Q: The target is a zinc- or iron-chelating domain-containing protein from Pseudomonadota.

Target sequence: MGKKRNKPMERVCDGCTACCDGWVRITIDGQEAWPGHPCPHSTGSGCAIYENRPDDPCRQFWCGWMLPNSPLPDWIKPDEAKVMVLFAKLTWQSLPVDVALPVGKRIPPRALNWLKAFAEREMRPLIWAECIEENGELQKEQLLYAWGPPAFQQAVQQWQAEGRKLW

Starting minibinder: MKEDWYEVNVYFPIKKGGRRYLIITLKMRNGKKRKVEYDLSGKKLTADDYIELVKKAMEEFEEE

Modelled complex:
Amino acid sequence: MGKKRNKPMERVCDGCTACCDGWVRITIDGQEAWPGHPCPHSTGSGCAIYENRPDDPCRQFWCGWMLPNSPLPDWIKPDEAKVMVLFAKLTWQSLPVDVALPVGKRIPPRALNWLKAFAEREMRPLIWAECIEENGELQKEQLLYAWGPPAFQQAVQQWQAEGRKLW
Amino acid sequence: MKEDWYEVNVYFPIKKGGRRYLIITLKMRNGKKRKVEYDLSGKKLTADDYIELVKKAMEEFEEE
């Protein structure tokens, strides 16, 4: 747990397991994790191999909240706000495009509204996902939403048509 | 000139009563919204076809 000082606050993953639980799709030792299908090493409260995590993807991954000088407020921590933000996953017309993934079925309205306002204020078009649930089970396929001007919406449709992985 | 921003979702429901649909939802900041459904049963669309359908839905939405 970090301590606040005169320098920018340095964040730590104090109990957050969102990436290990598959809320961002990752592959560990050839095994894929996605929503509802956590990493084999996830205990539900931590990582069974934490001290021996692979560099890729685990040690190299930083969600947007964890980034140095992250513009996200403290309350948008993934396990608390139920959203994980990935900054600049795409580029459109020299603008960064951010991706927001739910930690759960969907992003809660408070966090989503904040992110949409942030996207407009900073001119960072936003893409986010919503999980599809069938018979109590989250599906690997997710709904995609895009927030941006009309030309951005056309670009998103082109990317989907090309089969481009957006996160 | 400042352009309005849109929230857009495009997805292919697997099936509704034995038919396949492309569903496009559009929403503006002011709360104006529209849902457009295209029956695609028995059709094969190219990537350009999907892009054109979304473009048309947006144009019609702006004309409201």

A: All structures and outcomes here are computed predictions, not laboratory measurements.

Q: What does phenylalanine in place of the binder's Tyr6 do?

A: Tyr6 has no dependable contacts, since the starting binder cannot be placed confidently. The replacement comes out plainly ahead in the prediction and becomes the working design. Phe6 pairs backbones with target Gly148, hydrogen-bonds through its backbone to Gln153 and rests against Pro150. Shedding the hydroxyl probably suits this nonpolar contact.

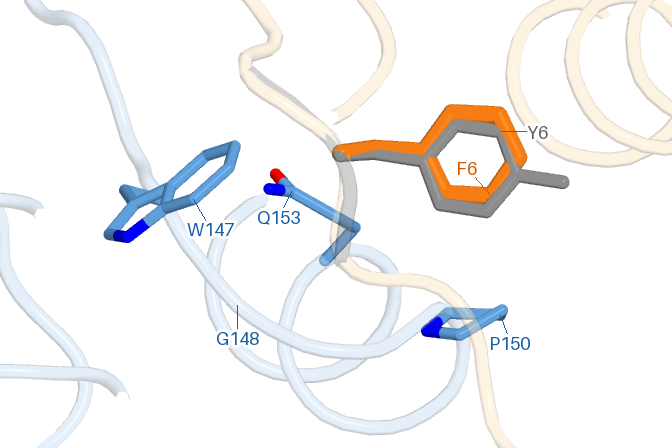
Phenylalanine (orange, new) in place of Tyr6 (gray, old), with target Gly148, Pro150 and Gln153 (blue). Dashes in these pictures mark polar contacts in a single prediction; some don't hold up in repeat predictions, and the text doesn't count them.

Q: And leucine in place of Trp5, with arginine in place of Glu7?

A: Trp5 lies against target residues including Met123, Pro125 and Trp147, while Glu7 forms a salt bridge with Lys116 and touches Trp128, Tyr145 and Trp147. The pair falls far behind, with no reliable placement. Lost aromatic surface or charge repulsion could be responsible.

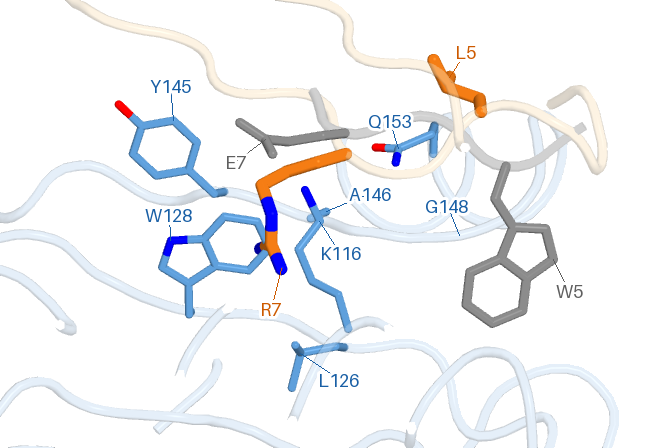
Leucine and arginine in place of Trp5 and Glu7, overlaid on the earlier pose near target Lys116 and Gly148.

Q: What about just valine in place of Glu7, the partner of target Lys116?

A: This comes out far behind, its position uncertain. Valine lacks glutamate's charge and reach, both probably useful here.

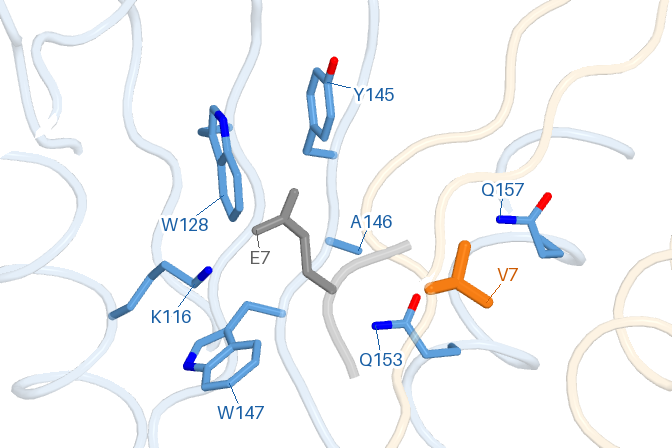
Valine in place of Glu7, overlaid on the earlier pose near target Lys116 and Trp128.

Q: How does glutamine in place of Val8 fare?

A: Val8 pairs backbones with target Ala146 and touches Gln153. The design is plainly behind. Gln8 adds hydrogen bonds to Gln153, but the binder's helix loses contacts with Pro150, Gln154 and Gln157, perhaps outweighing that gain.

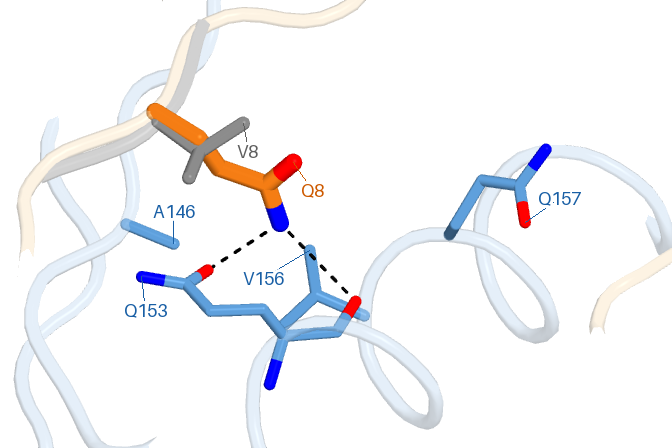
Glutamine in place of Val8, with target Ala146 and Gln153.

Q: Suppose there is aspartate in place of Glu7 and leucine in place of Val10?

A: Glu7 bridges to target Lys116, and Val10 touches Gln157. The prediction puts this far behind, without a settled pose. Aspartate may be too short, or leucine too bulky.

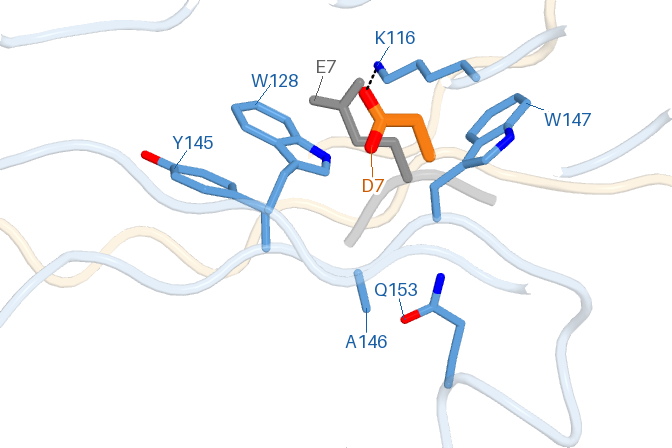
Aspartate in place of Glu7, with target Lys116 and Trp128.

Q: What of valine in place of Asp4 and methionine in place of Val8?

A: Asp4 only grazes target Gly148, Pro149 and Pro150; Val8 meets Ala146 and Gln153. This comes out far ahead and becomes the working design. Val4 remains peripheral, but Met8 also reaches Gln157, to which binder Tyr50 gains a hydrogen bond. A longer nonpolar chain plausibly fills the space better, though either replacement could contribute.

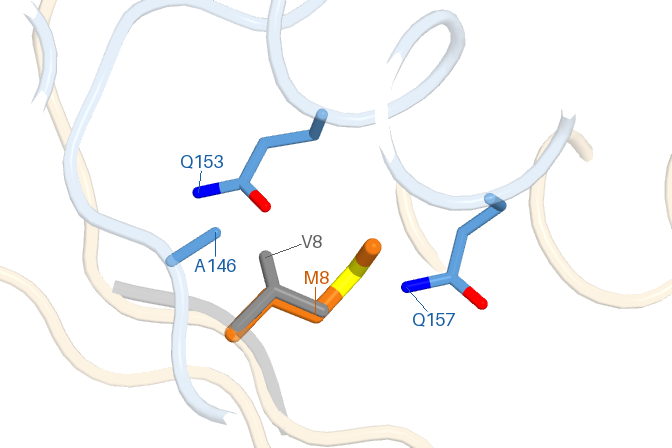
Methionine in place of Val8, with target Ala146, Gln153 and Gln157.

Q: And methionine in place of Asn9, with alanine in place of Val10?

A: Asn9 hydrogen-bonds to target Leu144's backbone and touches Tyr145; Val10 meets Gln157. The result is about level, so neither is kept. Met9 lies against Leu143, Leu144 and Tyr145, possibly offsetting the lost bond, while Ala10 makes little contact.

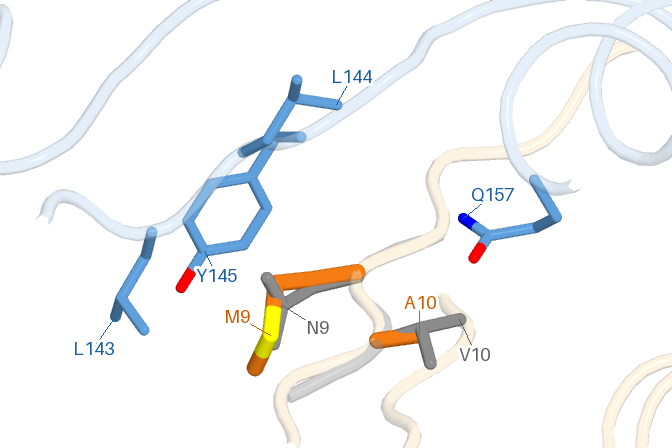
Methionine and alanine in place of Asn9 and Val10, with target Leu143, Tyr145 and Gln157.

Q: What if methionine in place of Asn9 accompanies arginine in place of Tyr11?

A: Asn9 bonds to target Leu144, and Tyr11 leans on Leu143. Again the prediction is roughly even, and the working design stays. Both new side chains touch Leu143, which may compensate for Asn9's bond.

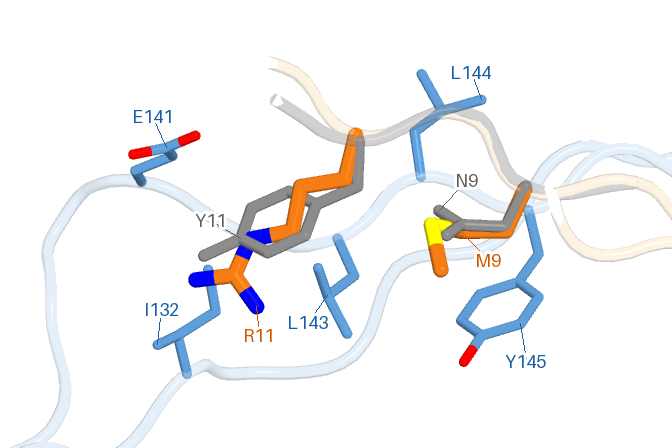
Methionine and arginine in place of Asn9 and Tyr11, with target Leu143 and Tyr145.

Q: How about histidine in place of Phe6 and arginine in place of Lys55?

A: Phe6 contacts target Gly148, Pro150 and Gln153; Lys55 merely brushes Gln154. The design drops far behind and cannot be placed reliably. A more polar ring at the well-connected position 6 is the likelier cause.

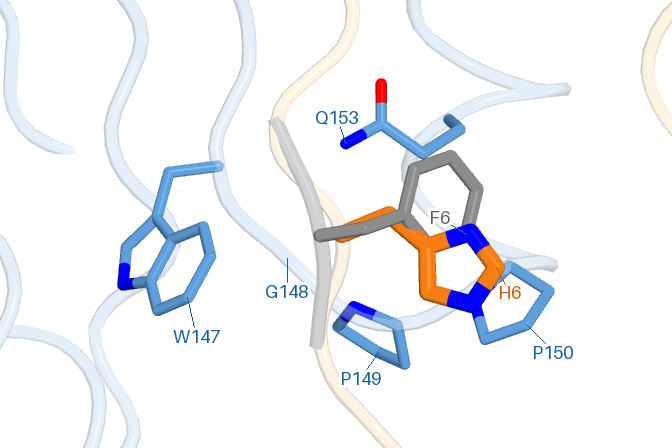
Histidine in place of Phe6, with target Gly148, Pro150 and Gln153.

Q: And histidine in place of Phe6 with asparagine in place of Ile51?

A: Phe6 rests on target Pro150, and Ile51 on Gln157. This also lands far behind, with no convincing pose. Suspicion of histidine grows, although it never appears alone.

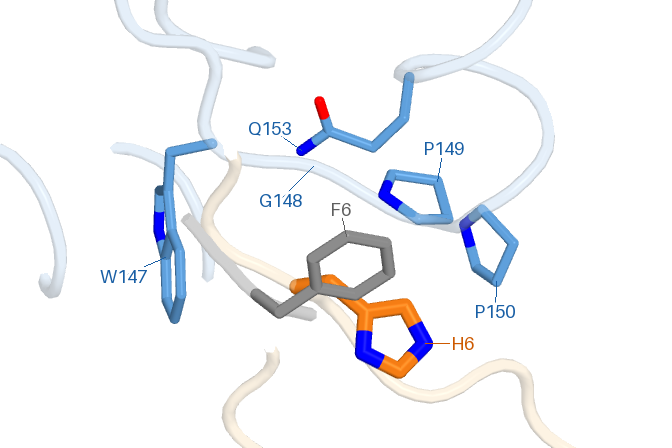
Histidine in place of Phe6, with target Pro149 and Pro150.

Q: What happens with aspartate in place of Asn9 and isoleucine in place of Val10?

A: The originals contact target Leu144 and Tyr145, and Gln157, respectively. Far behind is the verdict, with placement uncertain. A charge beside Leu144's backbone or crowding at position 10 might explain it.

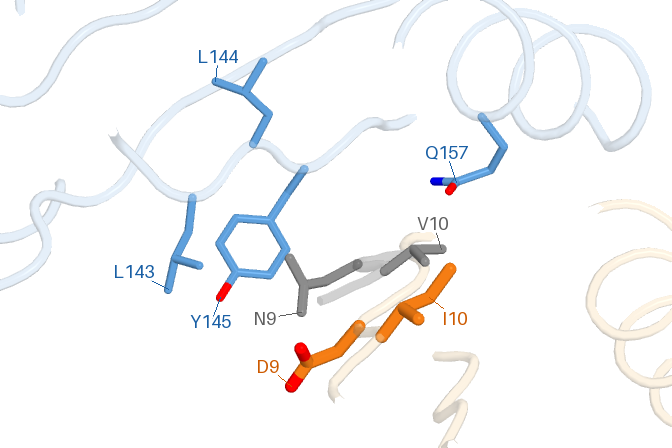
Aspartate and isoleucine in place of Asn9 and Val10, with target Leu144 and Gln157.

Q: What about arginine in place of Met8 and histidine in place of Tyr11?

A: Met8 lies along target Gln153 and Gln157, Tyr11 against Leu143. The pair comes out plainly behind. Arg8 hydrogen-bonds to both glutamines and His11 to Leu144's backbone, but Asn9 loses its bond there. As with glutamine, polar bonds at position 8 seem a poor trade.

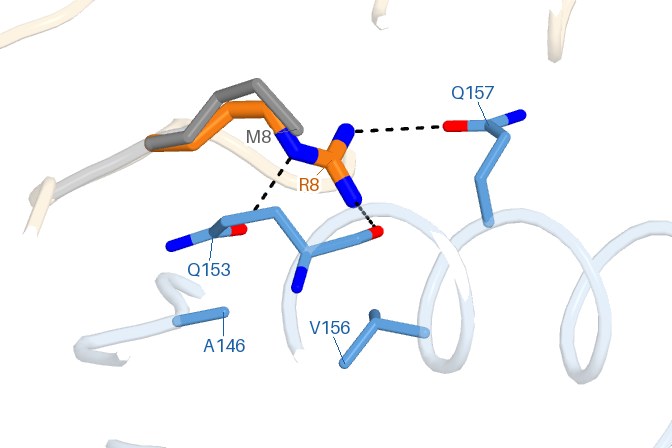
Arginine in place of Met8, with target Gln153 and Gln157.

Q: How does methionine in place of Asn9 do alone?

A: Asn9 supplies the bond to target Leu144, and this design falls far behind. Met9 touches only Tyr145, and binder Tyr50 loses Gln157 and Ala161. Unlike in the level pairs, methionine misses Leu143, which may leave the lost bond uncompensated.

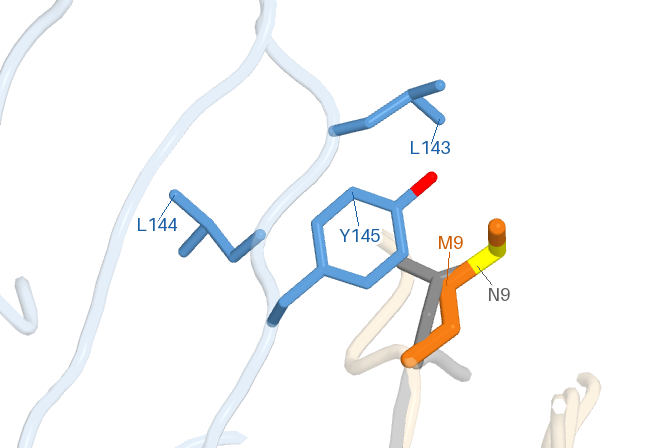
Methionine in place of Asn9, with target Leu143, Leu144 and Tyr145.

Q: And lysine in place of Met8, with isoleucine in place of Lys55?

A: Met8 meets target Ala146, Gln153 and Gln157, whereas Lys55 hardly reaches Gln154. The prediction leaves this far behind, without a trustworthy pose. Charge at position 8 is the likelier problem, though it is not isolated.

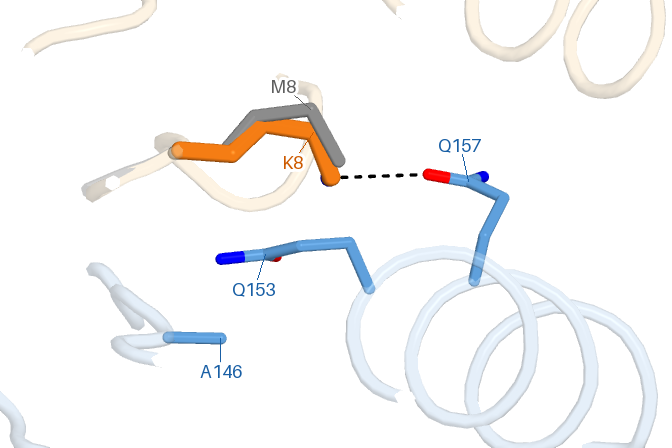
Lysine in place of Met8, with target Gln153 and Gln157.

Q: What does lysine in place of Arg29 change?

A: Arg29, in a binder loop, forms a salt bridge with target Glu120. The design comes out level and is not kept. Lys29 preserves the bridge and touches Trp147, so either positive side chain apparently serves.

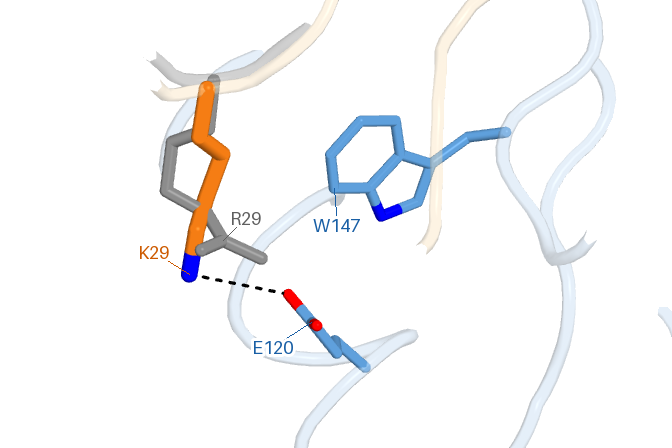
Lysine in place of Arg29, with target Glu120 and Trp147.

Q: What of threonine in place of Ile51?

A: Ile51, on the binder's helix, presses against target Gln157. Threonine comes out plainly behind. It hydrogen-bonds to Gln157, but binder Met8 and Val10 lose touch with that residue, suggesting that nonpolar bulk holds this cluster together.

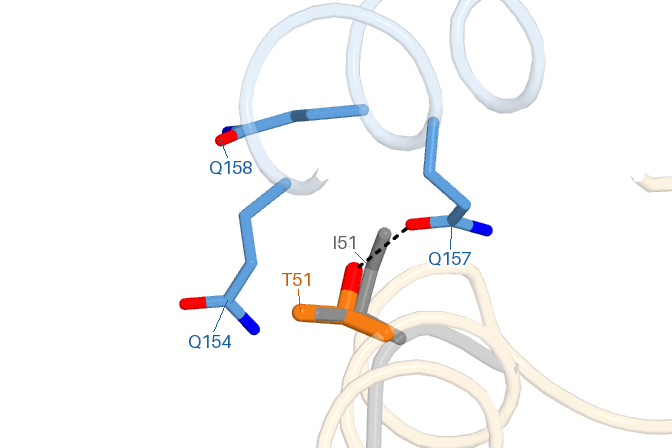
Threonine in place of Ile51, with target Gln154 and Gln157.

Q: And leucine in place of Ile51, with leucine in place of Glu62?

A: Ile51 touches target Gln157, and Glu62 touches Pro150. Plainly ahead in the prediction, this becomes the working design. Leu51 contacts Gln157 and Gln158 and makes a backbone hydrogen bond to Gln154, while Leu62 offers Pro150 a nonpolar partner. Either or both may help.

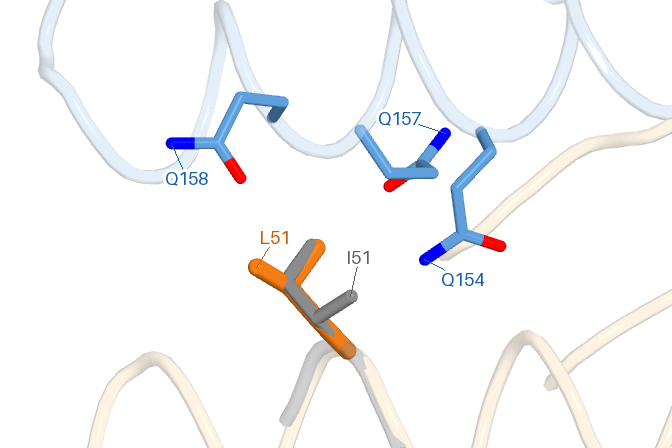
Leucine in place of Ile51, with target Gln154, Gln157 and Gln158.

Q: How does lysine in place of Arg29 fare in this setting?

A: Arg29 now touches target Trp147 besides bridging to Glu120. The outcome is about even, so arginine stays. Lysine keeps both contacts, which probably explains the tie.

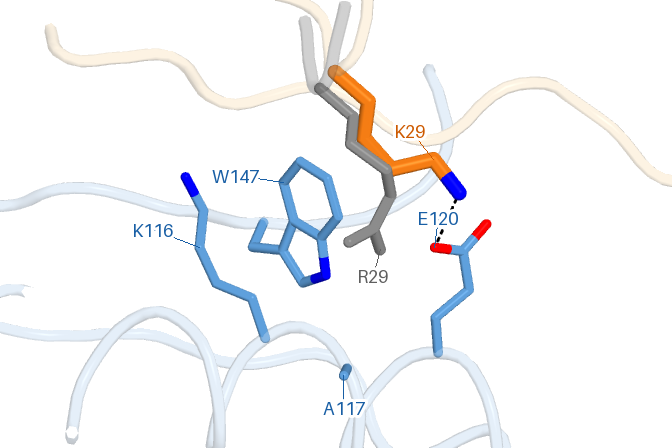
Lysine in place of Arg29, with target Glu120 and Trp147.

Q: Which design is best overall?

A: The one carrying Val4, Phe6, Met8, Leu51 and Leu62, which comes out far ahead of the start and has a confidently predicted interface.

Final sequence: MKEVWFEMNVYFPIKKGGRRYLIITLKMRNGKKRKVEYDLSGKKLTADDYLELVKKAMEEFLEE

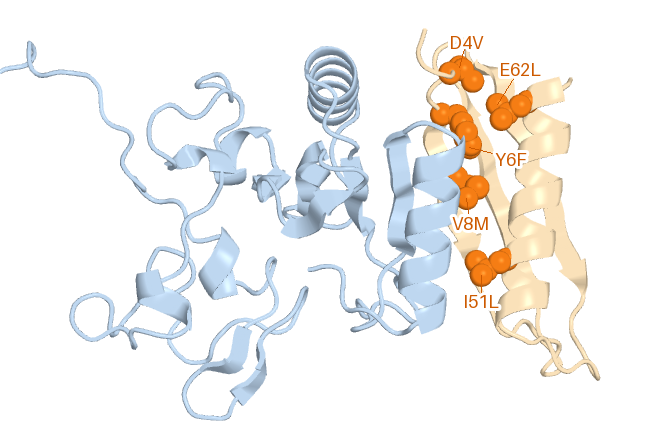
The final complex, with the target pale blue, the binder pale orange and changed side chains as orange spheres.

Q: What does this target want from a binder?

A: The predictions favor a strand that pairs backbones with target Ala146 and Gly148. Along it, they favor phenylalanine at binder position 6 against Pro150, glutamate at 7 for Lys116, nonpolar methionine at 8 beside Gln153 and Gln157, and asparagine at 9 for Leu144's backbone. Binder Trp5 covers a broad patch just before the strand, though its contribution is never isolated.

Elsewhere, they favor a positive side chain at binder position 29 for target Glu120, and a helix presenting Tyr50 and Leu51 to Gln157 and Leu62 to Pro150.

They disfavor losing Glu7 and putting polar side chains at 6, 8 or 51, even ones that add hydrogen bonds. Enlarging Val10 also looks risky, though that evidence comes only from paired replacements.